A binder to this site on the DUF1971 domain-containing protein from Alcaligenaceae faced a mixed chemical problem. The surface, built from strands, loops and a short helical stretch, set aromatic and aliphatic side chains beside serine, histidine and lysine. A partner had to bury the nonpolar groups without depriving the polar ones of hydrogen bonds.

Target sequence: MSEKMRDEPSPPSGQSLPNLTDTLPAGIKPYSVSPVFTPDNLPEALKTAHTVKAGTWGLLKVQSGALRYVRDSVPHAEVVLTAGQQVVIEPQVQHHVAFESPGSFQITFCRADA

Starting design, a helical minibinder of 71 residues: MTERELELYLAKLATEVAKEIPEGAPELKTALFQMMDLLLAYMNPDEYDKTIREFKKYIKKLKKRIKKAKQ

Folding the sequences together gives this model.
Amino acid sequence: MSEKMRDEPSPPSGQSLPNLTDTLPAGIKPYSVSPVFTPDNLPEALKTAHTVKAGTWGLLKVQSGALRYVRDSVPHAEVVLTAGQQVVIEPQVQHHVAFESPGSFQITFCRADA
Amino acid sequence: MTERELELYLAKLATEVAKEIPEGAPELKTALFQMMDLLLAYMNPDEYDKTIREFKKYIKKLKKRIKKAKQ
């Protein structure tokens, strides 16, 4: 009787790398949601290394396809995100994105309560 | 140009466009201010001109959607 591996689950939502997180800090609340982005409507602001300003966070969630998220600041980190996976965009940390396969994602912008 | 001046300028552009959006299409007003918020969230002082150009390009596309919503 042989053992076999029938299923290899997708990585769960909440995938974590040493220098990237997928969970917002306590007290950081949403205030805006971006449009859904695809390769056809991705703004120039997201294609090159940029920062969000002090006090602003983003929660980037991939809906379909594969999106590379790159932290360009030290410490450098990268992750490829697929459906249901998310990553936190930290204030003042350089990053950029690139589609590795066609798909969509959306960003929830968040900030601390006053 | 300072960050505050950029905020005021984009808000002025958005407010003018919002006057053209019918009350039956509130999602277009939401999208307009969400794009403004996205562009303001990204802080690159050397790129304020690009930010303005990108918002104006977005507005041009949005105006086509506003025309359809008025029909």

All structures were modelled and all effects on binding were computed from them, not measured. Each mutant was made from, and compared with, the best design so far.

## Mutant 1: A41N

A41N, in the binder's second helix, was predicted to bind worse than the start. Ala41 had rested against target Phe109 and shared a main-chain hydrogen bond with target Lys53. The mutant could not be placed reliably, perhaps because so close an approach left little room for asparagine.

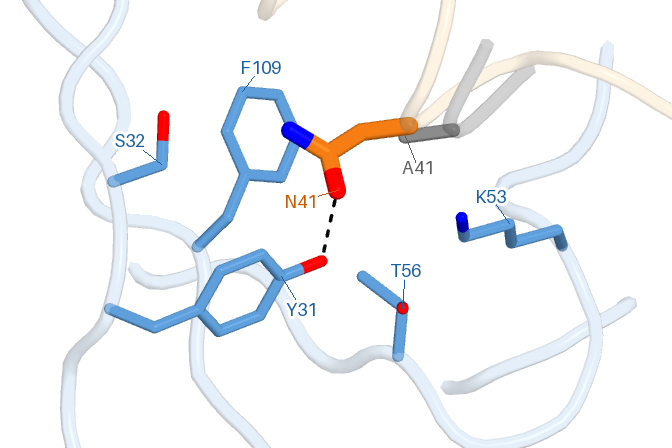
A41N, with the old side chain in gray, the new in orange, and target residues including Lys53 and Phe109 in blue. Here and below, any dashes link polar atoms that lie close in one sampled model; the text counts only contacts that most of the models share.

## Mutant 2: Q34W

Predicted affinity decreased with Q34W, earlier in the same helix. Gln34 had lain against target Val33, whereas the mutant's binding mode was uncertain. The bulky indole may have been hard to accommodate.

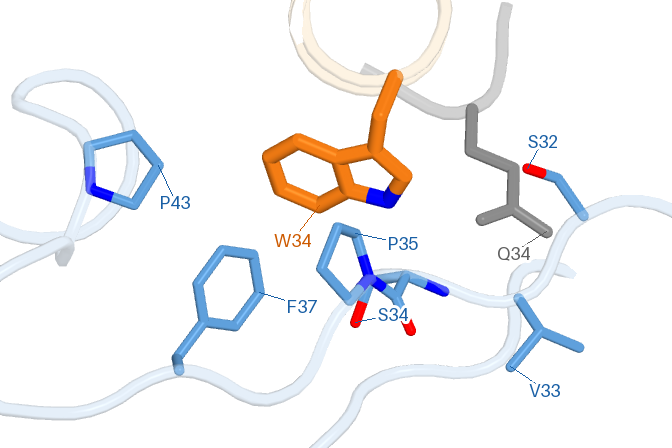
Q34W with target Val33, Ser34 and Pro35.

## Mutant 3: D37P

D37P, also in helix 2, underperformed in silico. Asp37 had touched and hydrogen-bonded to target Ser32, and no dependable complex emerged with proline. That residue lacks both a polar side chain and a backbone amide hydrogen, so it may have disturbed contact and helix alike.

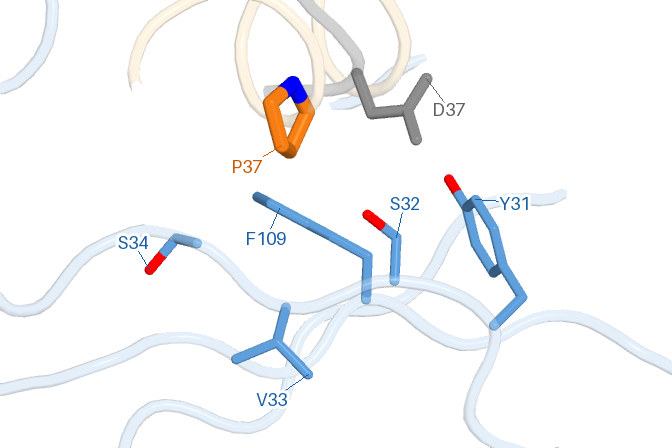
D37P with target Tyr31, Ser32 and Val33.

## Mutant 4: L38K

The neighbouring mutation L38K scored far below the start. Leu38 had nestled against target Phe37 and Phe109, but the lysine mutant found no convincing position. Burying a charge against these rings probably cost too much in desolvation.

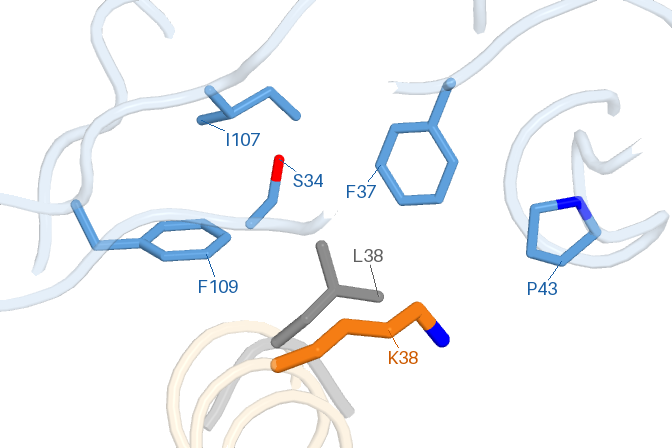
L38K with target Phe37 and Phe109.

## Mutant 5: D37S

D37S was expected to reduce affinity sharply. The mutant's placement was unresolved, leaving no clear counterpart to the aspartate's bond with target Ser32. A shorter, neutral side chain may have been a poor substitute for the carboxylate.

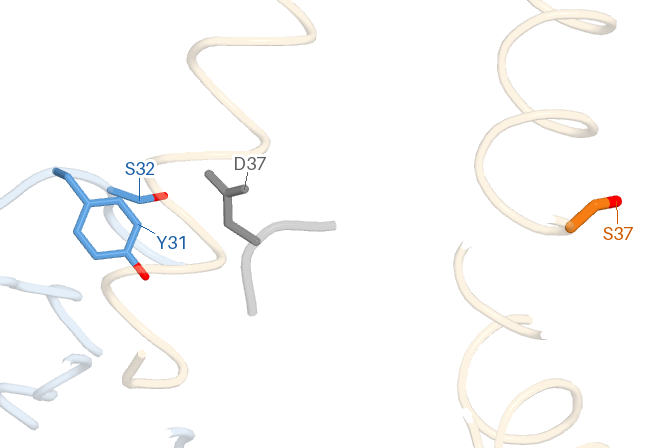
D37S laid onto the earlier design's pose, with target Tyr31 and Ser32.

## Mutant 6: A41Q

With A41Q, the binder was predicted to bind worse. Alanine's contacts with target Lys53 and Phe109 gave way to an ill-defined complex. As with asparagine, a larger polar side chain seemed unsuited to this position.

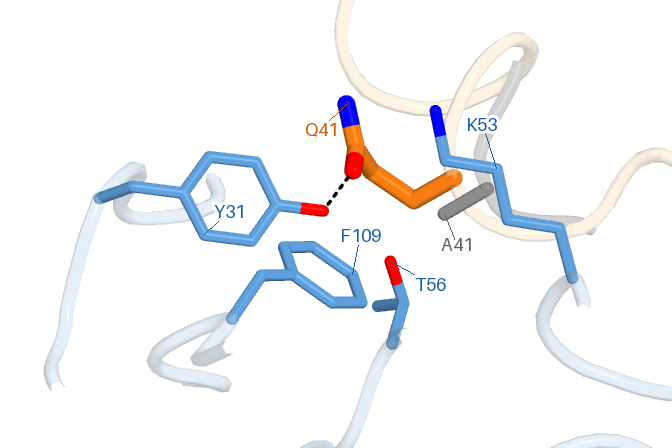
A41Q with target Lys53, Thr56 and Phe109.

## Mutant 7: Q34I

Q34I scored below the start, which remained the best design so far. Isoleucine could in principle have matched glutamine's packing against target Val33, yet it gave no trustworthy arrangement. Together with Q34W, this suggested that hydrophobicity alone did not serve here.

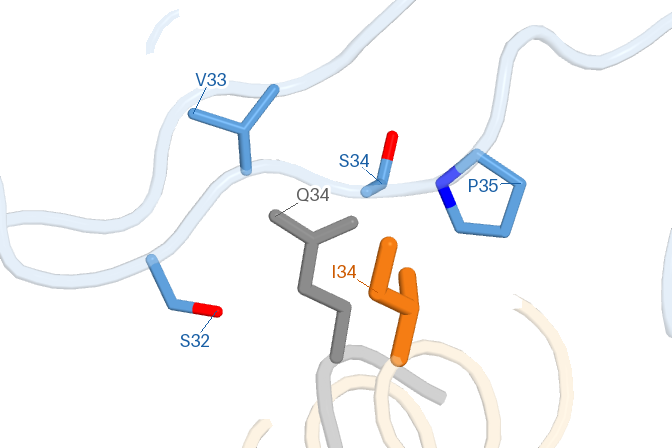
Q34I with target Val33, Ser34 and Pro35.

## Mutant 8: L38F

Predicted affinity increased greatly with L38F, and the mutation was carried forward. Binder Phe38 kept leucine's contacts with target Phe37 and Phe109 and also reached target Ser34, Pro43 and Leu46. The broader ring apparently filled a nonpolar hollow that leucine had only partly occupied, an interpretation consistent with the poor showing of lysine.

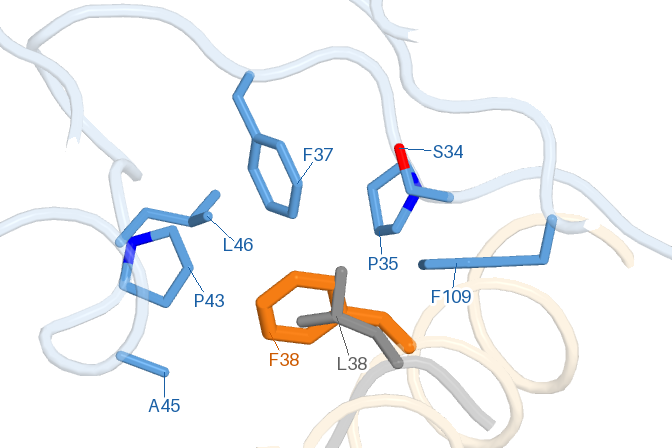
L38F with target Phe37, Pro43, Leu46 and Phe109.

## Mutant 9: Y42W

Y42W, at the end of helix 2, scored far below the L38F design. Tyr42 had fitted among target Leu46, His50, Thr51, Val52, His95 and Phe109, hydrogen-bonding to His95. Tryptophan reached target Ile107 but lost Thr51 and His95. Target Lys53 gained a backbone hydrogen bond from binder Leu40 while losing contact with binder Met43. The indole probably could not reproduce tyrosine's shape and polar tip.

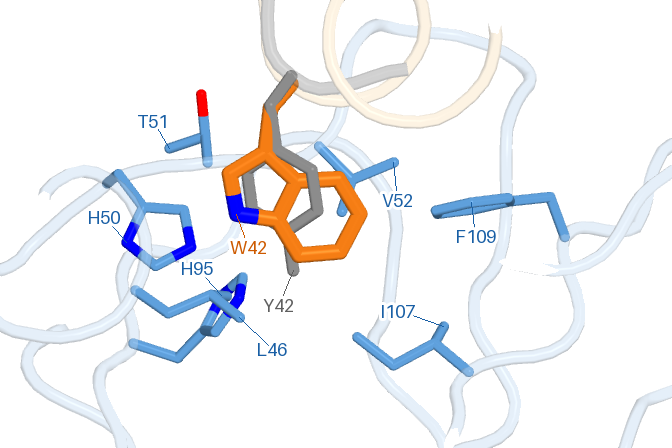
Y42W with target His50, His95, Ile107 and Phe109.

## Mutant 10: A41G

A41G was predicted to bind far worse. The main-chain bond to target Lys53 survived, but the contact with target Phe109 disappeared along with the methyl group. Lost packing and glycine's weak helix propensity could both have contributed.

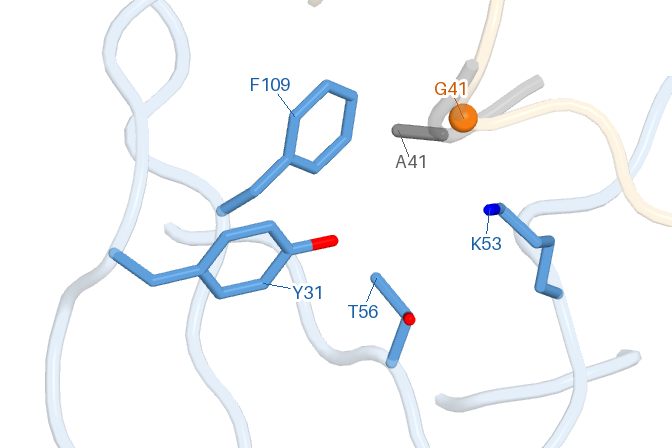
A41G with target Lys53 and Phe109.

## Mutant 11: D37P

D37P, now in the L38F background, underperformed severely in silico. Once more, a defined bond to target Ser32 was exchanged for an uncertain complex. The extra packing of binder Phe38 evidently did not offset a proline beside it.

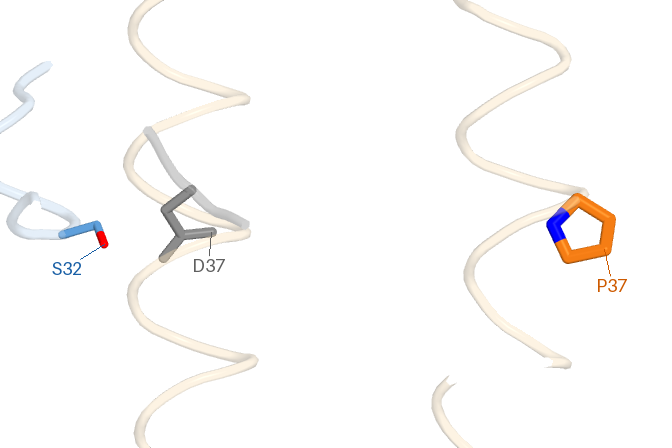
D37P superimposed on the earlier design's pose, with target Ser32.

## Mutant 12: D37M

A large decrease in predicted affinity followed D37M, and the mutant could not be positioned with confidence. Because methionine suits helices well, the likelier cause was loss of the carboxylate that had engaged target Ser32, a loss shared with serine and proline.

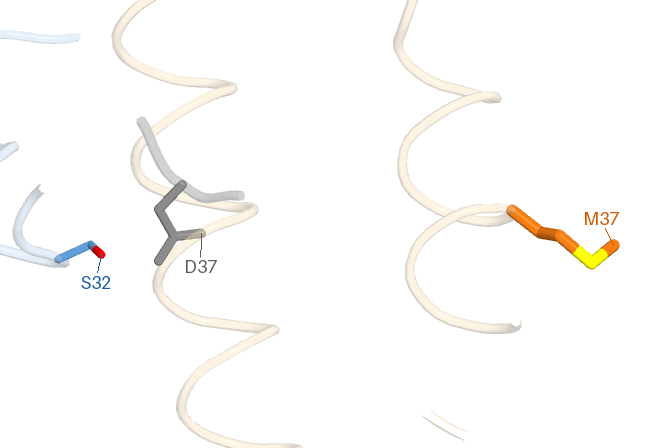
D37M laid onto the earlier design's pose, with target Ser32.

## Mutant 13: Y42F

Y42F was expected to reduce affinity greatly. Phenylalanine retained all of tyrosine's packing partners and added target Ile107, but could not hydrogen-bond to target His95. Binder Met43 also parted from target Lys53. Since only the hydroxyl had been removed, its bond to the histidine appeared to matter considerably.

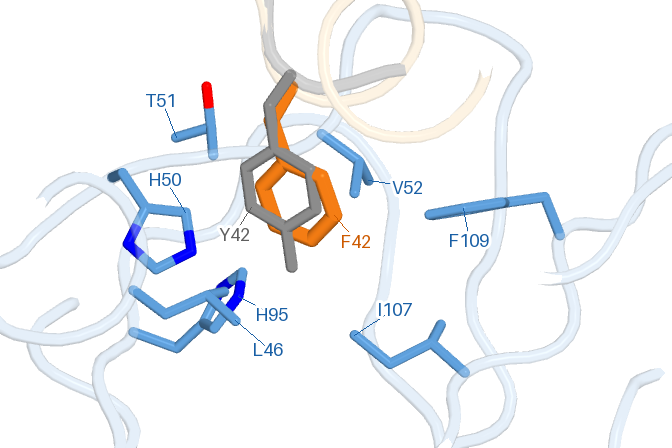
Y42F with target His95, Ile107 and Phe109.

## Mutant 14: E7D

E7D, in helix 1, left predicted affinity essentially unchanged and was not retained. Glu7 had formed a salt bridge with target Lys53, whereas the shorter aspartate made no lasting contact. The bridge seemed dispensable, possibly because binder Glu3 also paired with that lysine.

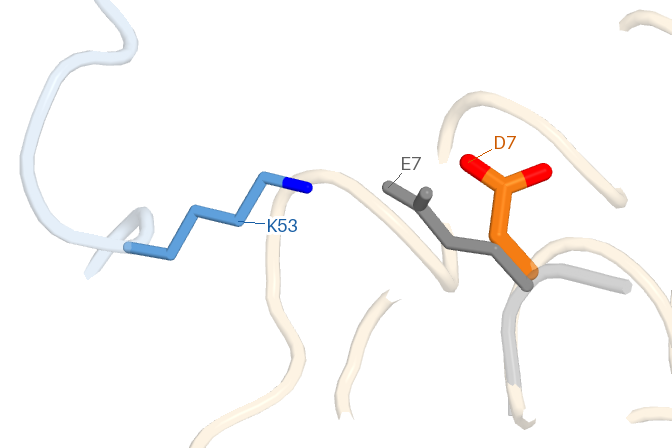
E7D with target Lys53.

## Mutant 15: L39Y

L39Y, in helix 2, outperformed the L38F design in silico and was kept. Leu39 had made no persistent contact, and tyrosine only grazed target Pro43. Meanwhile, binder Met35 gained packing against target Phe37 and Pro43, and binder Phe38 lost target Ser34. The benefit may therefore have been indirect, arising from a small resettling of the helix.

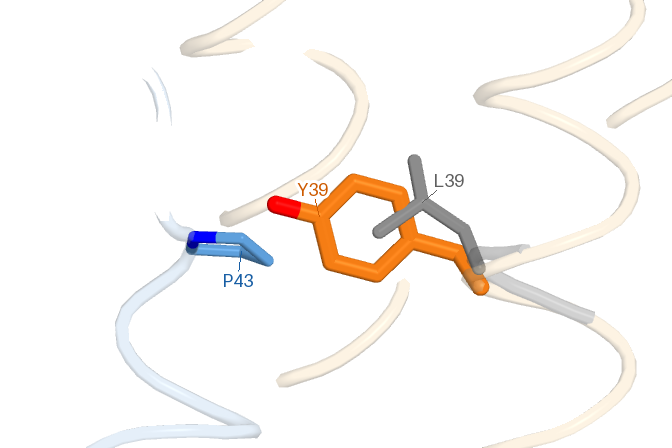
L39Y with target Pro43.

## Mutant 16: M43A

M43A, in the loop after helix 2, was expected to enhance affinity and joined L38F and L39Y. Methionine had leaned on target Lys53, which alanine scarcely reached. That lysine gained packing from binder Glu3 and lost its salt bridge to binder Glu7. These exchanges did not clearly explain the improvement.

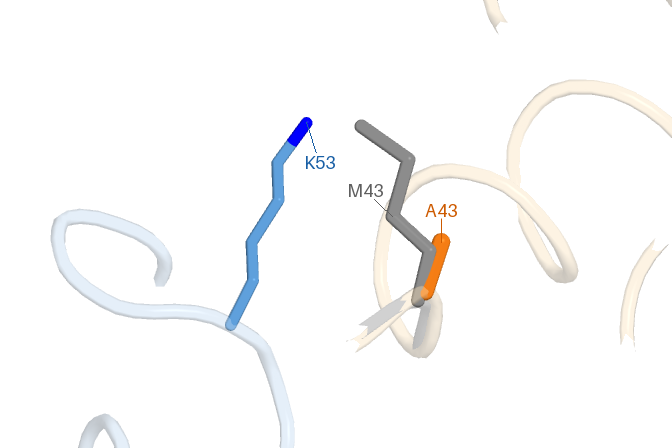
M43A with target Lys53.

## Mutant 17: Y42S

Y42S scored below the triple mutant. Of tyrosine's partners, serine kept only target His50, to which it also hydrogen-bonded. Binder Phe38 reached that histidine too, but binder Met35 lost target Pro43, and binder Asn44 lost a hydrogen bond to the backbone of target Thr51. A hydroxyl without the ring presumably left the pocket underfilled.

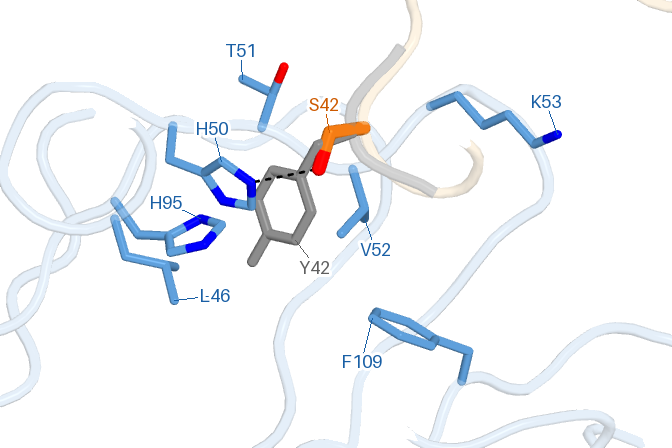
Y42S with target His50, Thr51 and His95.

## Mutant 18: N44D

The loop mutation N44D scored about level with the best design so far and was not adopted. Asn44 had hydrogen-bonded to target Thr51, including its backbone, while aspartate held no stable contact. Those bonds may have offered little advantage over bonds to water.

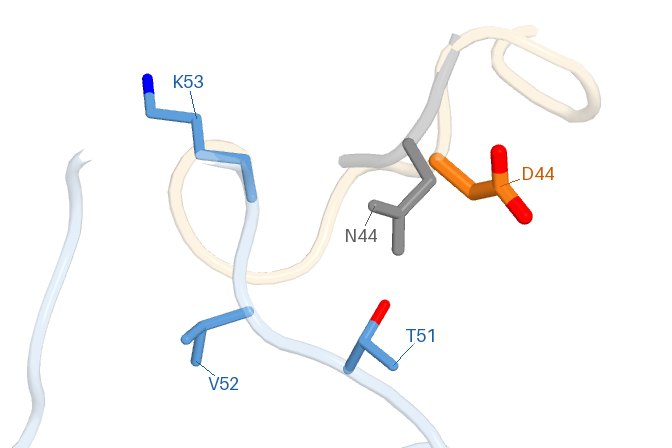
N44D with target Thr51, Val52 and Lys53.

## What the predictions favored

The best design overall combined L38F, L39Y and M43A. It was predicted to bind far better than the start, through a confidently modelled interface.

Final sequence: MTERELELYLAKLATEVAKEIPEGAPELKTALFQMMDFYLAYANPDEYDKTIREFKKYIKKLKKRIKKAKQ

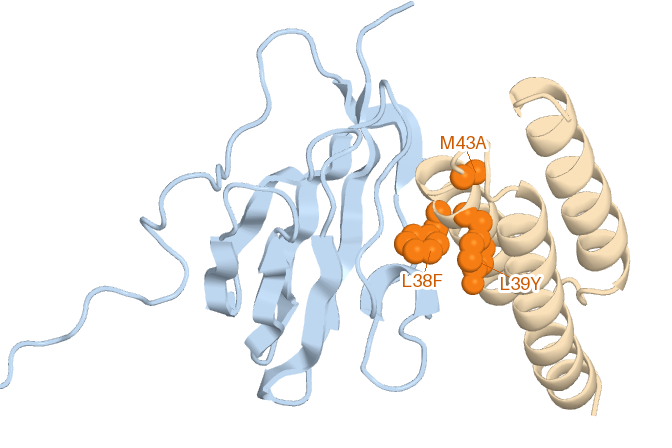
The final complex, with the target in pale blue, the binder in pale orange and the side chains that differ from the start as orange spheres.

The predictions favored an interface carried by the binder's second helix. Phenylalanine at position 38 covered the nonpolar patch of target Phe37, Pro43, Leu46 and Phe109, while tyrosine at 42 supplied both a ring for packing and a hydroxyl for target His95. Alanine at 41 fitted against target Phe109 where the two backbones met, aspartate at 37 engaged target Ser32, and glutamine at 34 lay along target Val33. Around this core, tyrosine at binder position 39 and alanine at 43 were preferred, whereas 7 and 44 tolerated aspartate.

The predictions disfavored lysine at binder position 38, glycine or larger amides at 41, bulky hydrophobic residues at 34, and every tested replacement of Asp37 or Tyr42.